# Mutating a nanobody against a bacterial antibiotic biosynthesis monooxygenase

The target is a bacterial antibiotic biosynthesis monooxygenase: MSADTNDTGGNKSFIVIVTPRARPDKVDSARHALEAIAEPTRANPDCYEFRIFQDKNDLQSFTLIERWVSLDAVLVHGRRDYMAEYMALKDDIFETPPRGKFFHELSTARSDD

The starting nanobody, numbered sequentially along its chain: QVQLQESGGGLVQAGGSLRLSCAASERIFRNYNIGWFRQAPGREREFLAQILLIGSTPYYAESVKDRTTISRDNAKNTVYLEMNNLNADDTGIYFCAAADPDNIYLWEGPDYWGQGTQVTVSS

Here is the predicted structure of the unmutated complex.
Amino acid sequence: MSADTNDTGGNKSFIVIVTPRARPDKVDSARHALEAIAEPTRANPDCYEFRIFQDKNDLQSFTLIERWVSLDAVLVHGRRDYMAEYMALKDDIFETPPRGKFFHELSTARSDD
Amino acid sequence: QVQLQESGGGLVQAGGSLRLSCAASERIFRNYNIGWFRQAPGREREFLAQILLIGSTPYYAESVKDRTTISRDNAKNTVYLEMNNLNADDTGIYFCAAADPDNIYLWEGPDYWGQGTQVTVSS
Repeated sequence: MSADTNDTGGNKSFIVIVTPRARPDKVDSARHALEAIAEPTRANPDCYEFRIFQDKNDLQSFTLIERWVSLDAVLVHGRRDYMAEYMALKDDIFETPPRGKFFHELSTARSDD
Repeated sequence: QVQLQESGGGLVQAGGSLRLSCAASERIFRNYNIGWFRQAPGREREFLAQILLIGSTPYYAESVKDRTTISRDNAKNTVYLEMNNLNADDTGIYFCAAADPDNIYLWEGPDYWGQGTQVTVSS
């Protein structure tokens, strides 16, 4: 069995990409707030991936790449206790609400070399 | 402009049921997540339920999930809230609300509010 397929009733990941922008005077606060939720989020068994990036050329710009078992898992995550402080702070530290876009991952099998 | 029109409120007997309607413009109905909140006298607005565009996925507040149903009627551009086994604590103003598609946590704040409809539960 040299390749796996994901098209025959297998679990599909639910992908969220968030691109929050910190207010100019809140870059360090934004980084801290995002870092604070990382470990608790990764400890959630329904979260497969939770990665946080800061743009090298624009320090106000962050990108989160998240992989979850389902949309329901993302909704439950938004109500967990570890998100409460983040939810209370987010409007003060980000220029716009840090909302995600939702994706399904396209199946792109590599051809054999 | 955003127009959300609630209807179906009024006087309901304890133990009874309610069915509220939220009529929206075609643009709002097709492009926004829709939810329901209520405000009891002297209390803050409380999230009850939402139905997301993505997958027409319902989500309920824990306190009401076992007696509440949210649903969509695409032909009428209307979202319904049904709640059973009412009691006096269910008295309040019920609000329809809308949120941009990427706002999936309506309990953190929707983007648009309806005017509300009064529900009064008598014993």

All structures and outcomes here come from computation, and none has been measured in an experiment.

## Step 1: D102S

Q: Asp102, in the nanobody's CDR3 loop, rests against target Arg99 and forms a salt bridge with it. What happens with a small, neutral serine?

A: The prediction is essentially unchanged, so the starting design remains the template, the best design so far. Ser102 still touches Arg99, but its salt bridge goes, as does that of binder Asp100. The charge at 102 appears dispensable.

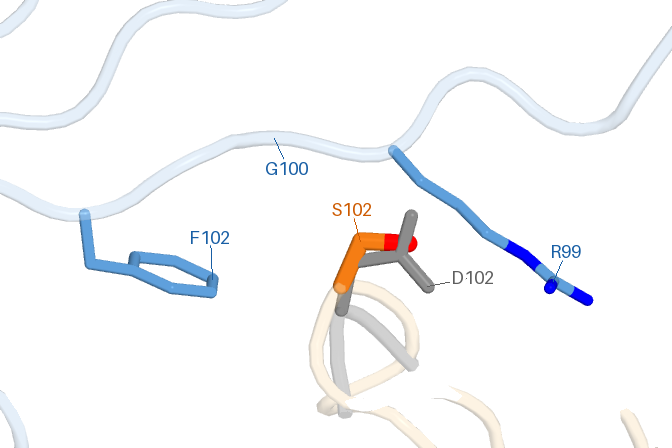
D102S beside target Arg99, Gly100 and Phe102, with the old side chain gray, the new one orange and target residues blue. The close-ups each come from a single predicted structure, whose polar contacts are dashed; some don't hold up in repeat predictions, and the text doesn't count them.

## Step 2: D102W

Q: Can tryptophan's broad ring replace binder Asp102 against target Arg99?

A: The result is a large predicted loss, and the nanobody cannot be placed reliably. Since serine is tolerated, added bulk is a likelier cause than lost charge.

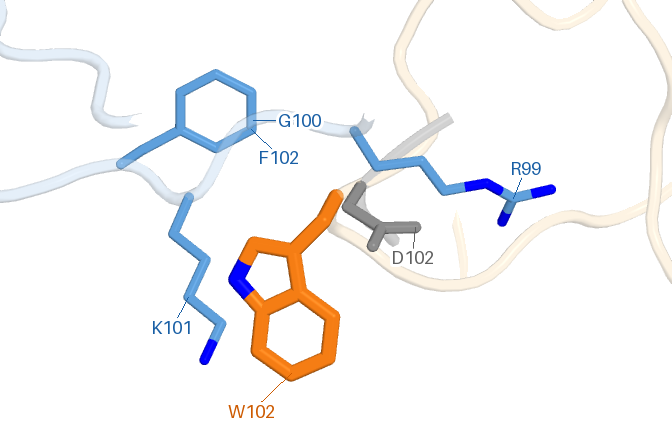
D102W with target Arg99, Gly100, Lys101 and Phe102.

## Step 3: Y105D

Q: CDR3 Tyr105 lies against target Val74, Leu75, Gly78 and Met87, and hydrogen-bonds to the Val74 backbone. How does aspartate fare?

A: It brings a large predicted loss, with no dependable binding geometry. A short, charged side chain probably covers this nonpolar patch poorly and is costly to bury.

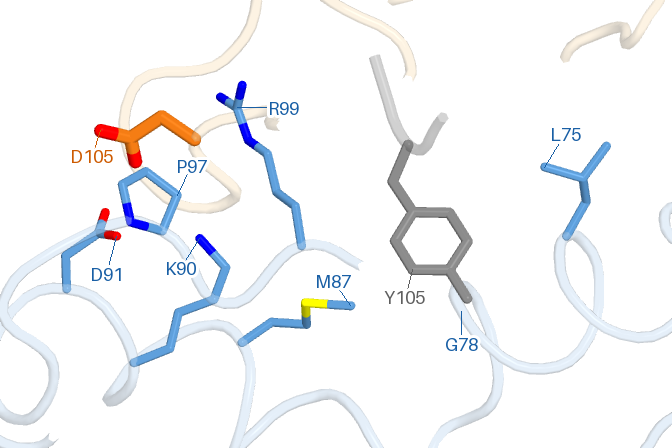
Y105D laid onto the earlier design's pose, near target Leu75, Gly78 and Met87.

## Step 4: G55E

Q: Gly55 in CDR2 makes no lasting contact with the target. What does glutamate do there?

A: It gives a predicted gain, and G55E joins the template. Glu55 has no consistent partner either, so contacts do not explain the improvement.

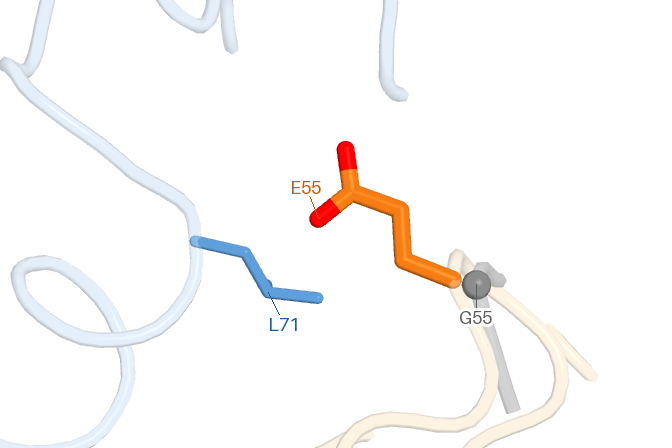
G55E near target Leu71.

## Step 5: D102K

Q: Binder Asp102 pairs with target Arg99. What if lysine reverses its charge?

A: A large predicted loss follows, leaving the complex ill defined. Lysine's length and its positive charge beside Arg99 may both count against it.

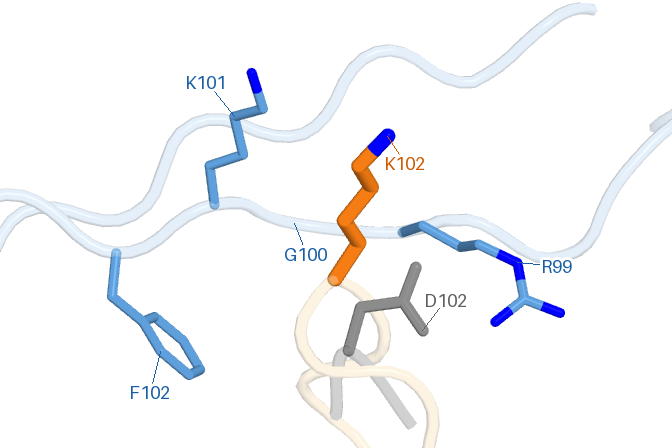
D102K with target Arg99, Gly100, Lys101 and Phe102.

## Step 6: N103Y

Q: CDR3 Asn103 also leans on target Arg99. How does tyrosine compare?

A: The predicted loss is large, and no trustworthy arrangement emerges. The ring may be too big for this part of the loop.

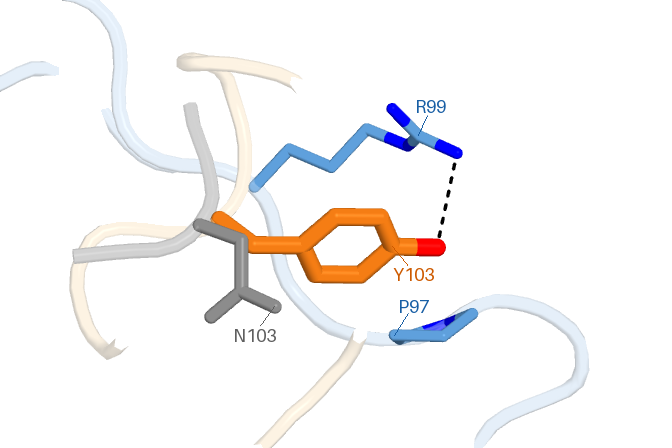
N103Y beside target Pro97 and Arg99.

## Step 7: D102Y

Q: What about tyrosine in place of binder Asp102, the salt-bridge partner of target Arg99?

A: This is a predicted loss. Tyr102 spreads over target Arg99, Gly100, Lys101 and Phe102, but the salt bridge disappears and binder Trp107 leaves target Leu75. Accommodating the ring may disturb packing elsewhere.

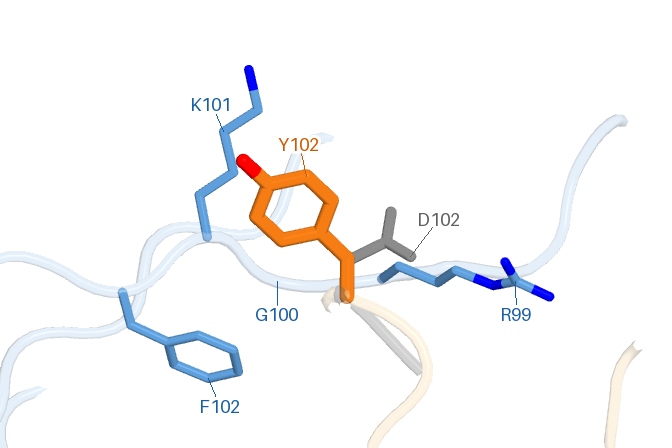
D102Y with target Arg99, Gly100, Lys101 and Phe102.

## Step 8: Y59L/D102L

Q: CDR2 Tyr59 touches target Leu75 and Arg79, while binder Asp102 pairs with target Arg99. What happens when both become leucine?

A: Together they cause a large predicted loss, with no reliable placement. The missing ring at 59, the nonpolar bulk at 102 or both could be responsible.

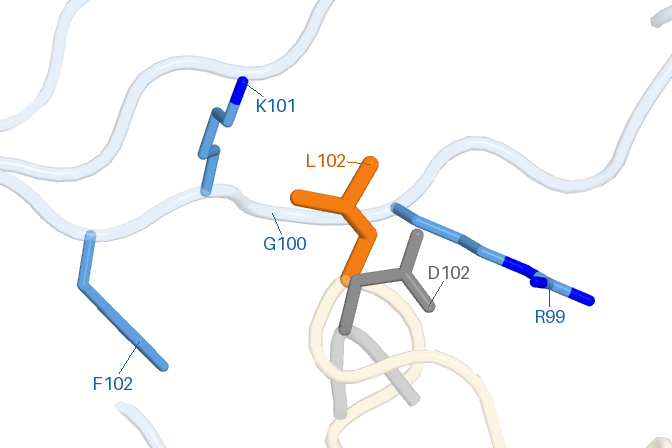
The D102L mutation with target Arg99, Gly100, Lys101 and Phe102.

## Step 9: Y59I

Q: What if binder Tyr59 alone changes, offering isoleucine to target Leu75 and Arg79?

A: The outcome is a large predicted loss, and the binding mode becomes uncertain. A branched aliphatic chain probably lacks the reach and flat face that tyrosine presents to this helix.

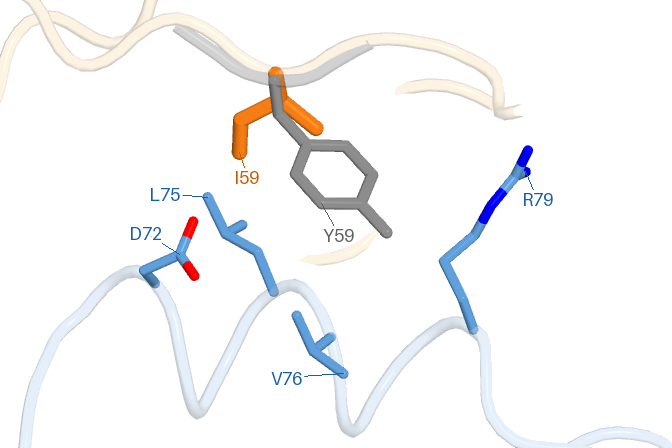
Y59I laid onto the earlier design's pose, near target Asp72, Leu75, Val76 and Arg79.

## Step 10: E55L

Q: The template's Glu55 has no consistent target contact. How does leucine do in its place?

A: It produces a predicted loss. Leu55 finds no steady partner either, so the contacts offer no explanation, though an exposed position may prefer a polar group.

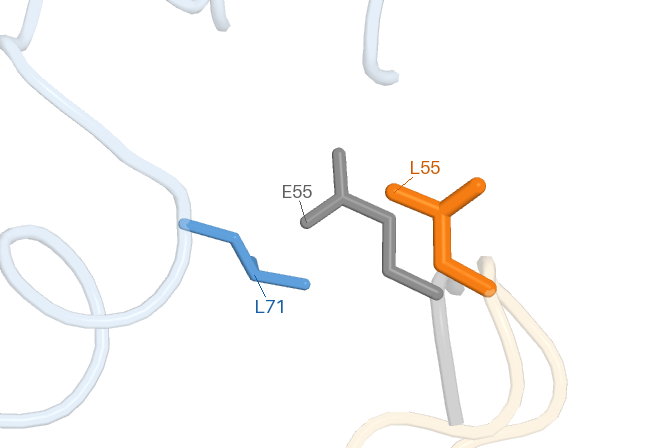
E55L near target Leu71.

## Step 11: I54V

Q: CDR2 Ile54 nestles against target Phe14, Leu71 and Phe102. What is the effect of valine, one carbon smaller?

A: A predicted loss results. Val54 keeps Leu71 but loses both phenylalanines, suggesting that isoleucine's extra carbon is needed to span this hydrophobic patch.

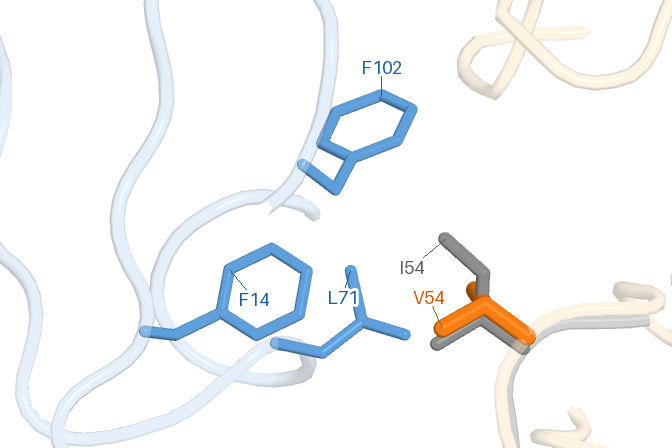
I54V among target Phe14, Leu71 and Phe102.

## Step 12: D102I

Q: Can isoleucine stand in for binder Asp102 against target Arg99?

A: The design suffers a large predicted loss and has no well-defined pose. As serine also lacks the charge, isoleucine's branched, nonpolar bulk is the likelier problem.

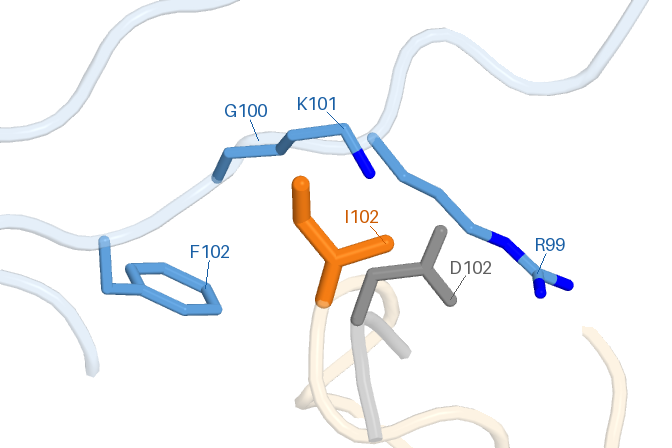
D102I laid onto the earlier design's pose, near target Arg99, Gly100, Lys101 and Phe102.

## Step 13: I104R

Q: CDR3 Ile104 contacts target Leu75 and Phe102. What does the longer, charged arginine do?

A: It leads to a large predicted loss, with no credible placement. Its charge would probably have to shed water among hydrophobic neighbours that give little in return.

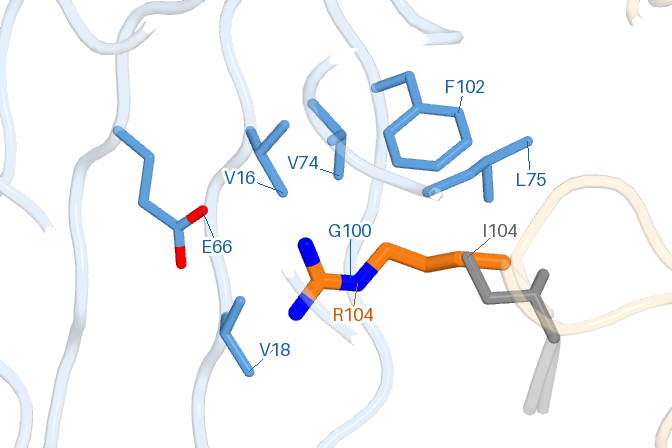
I104R with target residues including Val74, Leu75 and Phe102.

## Step 14: Y105R

Q: Binder Tyr105 covers target Val74, Leu75, Gly78 and Met87 and bonds to the Val74 backbone. Can arginine, which also has a flat, hydrogen-bonding end, take over?

A: The predicted loss is large, and the complex is left uncertain. With aspartate also disfavored, this patch appears unsuited to charge of either sign.

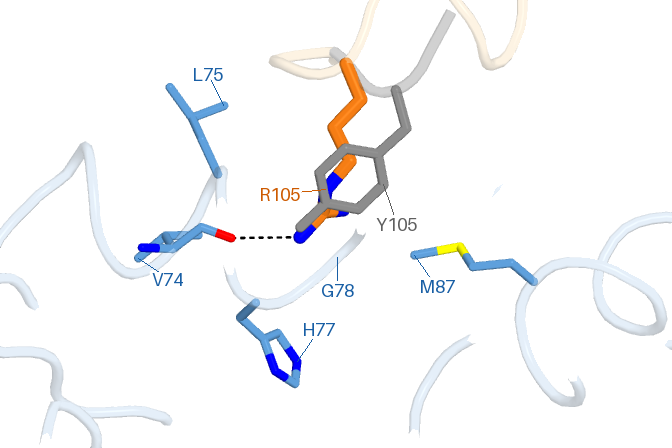
Y105R beside target Val74, Leu75, Gly78 and Met87.

## Step 15: D111G

Q: CDR3 Asp111 forms a salt bridge with target Arg99. What happens when glycine removes its side chain?

A: There is a large predicted loss. Gly111 makes no lasting target contact. This salt bridge may matter more than the one from binder Asp102, although glycine could also loosen the loop.

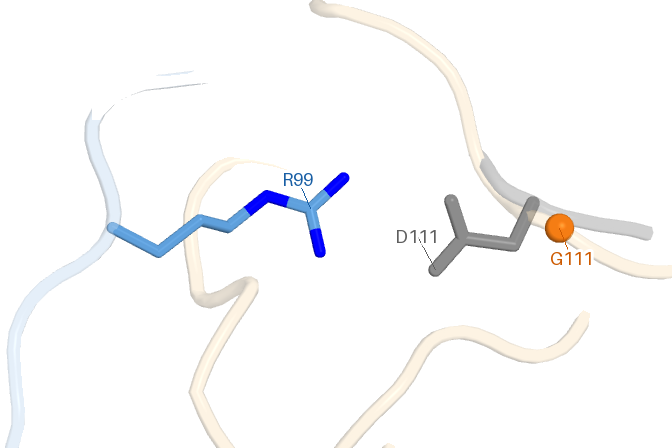
D111G near target Arg99.

## Step 16: T57Q/Y105F

Q: CDR2 Thr57 touches target Leu71. Binder Tyr105 sits on target Val74, Leu75, Gly78 and Met87, with a hydrogen bond to the Val74 backbone. How do glutamine at 57 and phenylalanine at 105 fare together?

A: They yield a predicted gain, and both enter the template. Gln57 still touches Leu71, and Phe105 keeps the ring's contacts without the hydrogen bond. Binder Glu55 now reaches target Leu71, and binder Tyr59 reaches target Val76. The hydroxyl at 105 seems dispensable, but neither mutation can be credited alone.

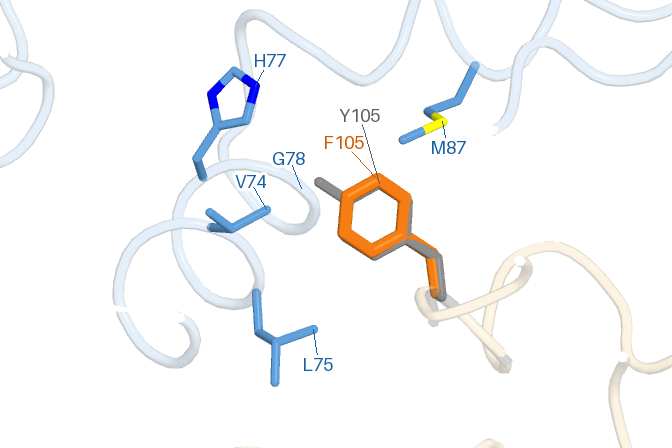
The Y105F mutation beside target Val74, Leu75, Gly78 and Met87.

## Step 17: E55L

Q: Now that binder Glu55 touches target Leu71, how does leucine compare?

A: Again it gives a predicted loss. Leu55 touches Leu71 too, so contacts do not account for the difference. Glutamate's advantage may lie in solvation or longer-range electrostatics.

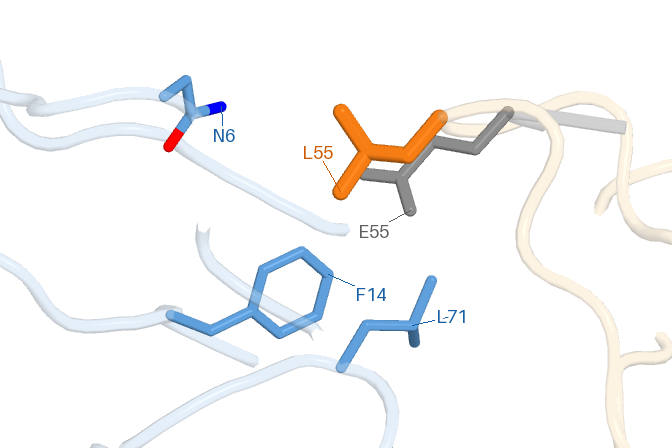
E55L with target Asn6, Phe14 and Leu71.

## Step 18: P101V

Q: CDR3 Pro101 only grazes target Phe102. What does valine change?

A: It causes a large predicted loss. Val101 has no consistent target contact, and binder Glu55 loses target Leu71. Proline restricts the backbone, so it may hold CDR3 in a shape that positions its neighbours.

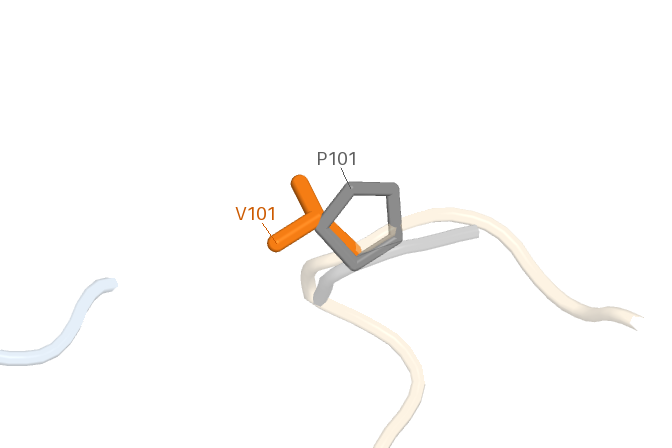
P101V, with no target residue close enough to be drawn.

## Step 19: E108Y

Q: CDR3 Glu108 rests against target Met87. What happens with tyrosine?

A: The result is a predicted gain, and E108Y joins the template. Tyr108 lies against target Ala84 and Met87 and hydrogen-bonds to the backbones of target Gly78 and Ala84. Binder Phe105 gives up its contact with Met87, but the new interactions probably outweigh that.

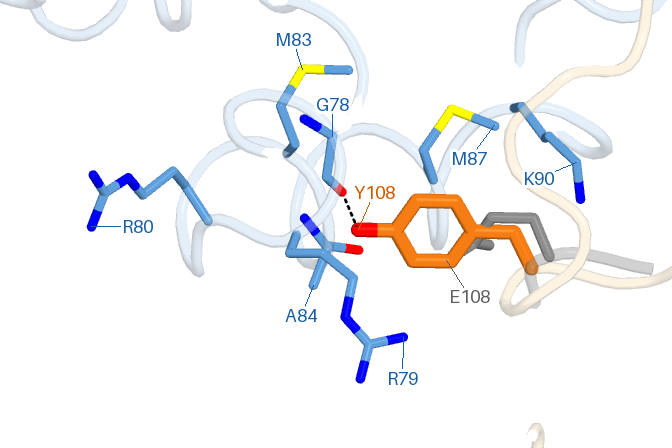
E108Y with target residues including Gly78, Ala84 and Met87.

## The resulting design

The best design carries G55E/T57Q/Y105F/E108Y, a large predicted gain over the start, and its interface is modelled with confidence.

Its sequence: QVQLQESGGGLVQAGGSLRLSCAASERIFRNYNIGWFRQAPGREREFLAQILLIESQPYYAESVKDRTTISRDNAKNTVYLEMNNLNADDTGIYFCAAADPDNIFLWYGPDYWGQGTQVTVSS

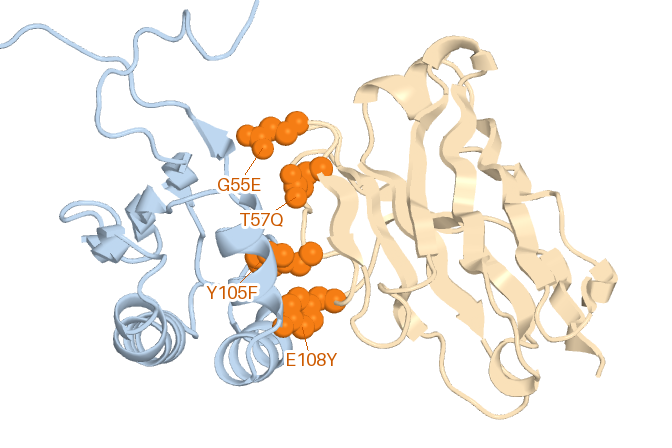
The whole final complex, with the target pale blue, the binder pale orange and side chains that differ from the start as orange spheres.

## What this target wants from a binder

The predictions favor hydrophobic cover for the target's helical surface around Leu71, Val74 and Leu75, and for its strand residues Phe14 and Phe102. On the binder, that means isoleucine at 54 and 104 and aromatic rings at 59 and 105. Tyrosine at 108 adds packing and backbone hydrogen bonds around target Ala84. Binder Leu52 and Trp107 also line the interface, though neither is varied here, and Gln57 is tested only alongside Phe105.

Target Arg99 is met by the binder's Asp100, Asp102, Asn103 and Asp111. The predictions favor keeping the acid at 111 and a small polar residue, aspartate or serine, at 102. They also favor binder Pro101 and Glu55, although both make little direct contact.

The changes they disfavor are charge at binder positions 104 and 105, larger side chains at 102 and 103, a shorter one at 54, and aliphatic replacements at 55, 59 and 101.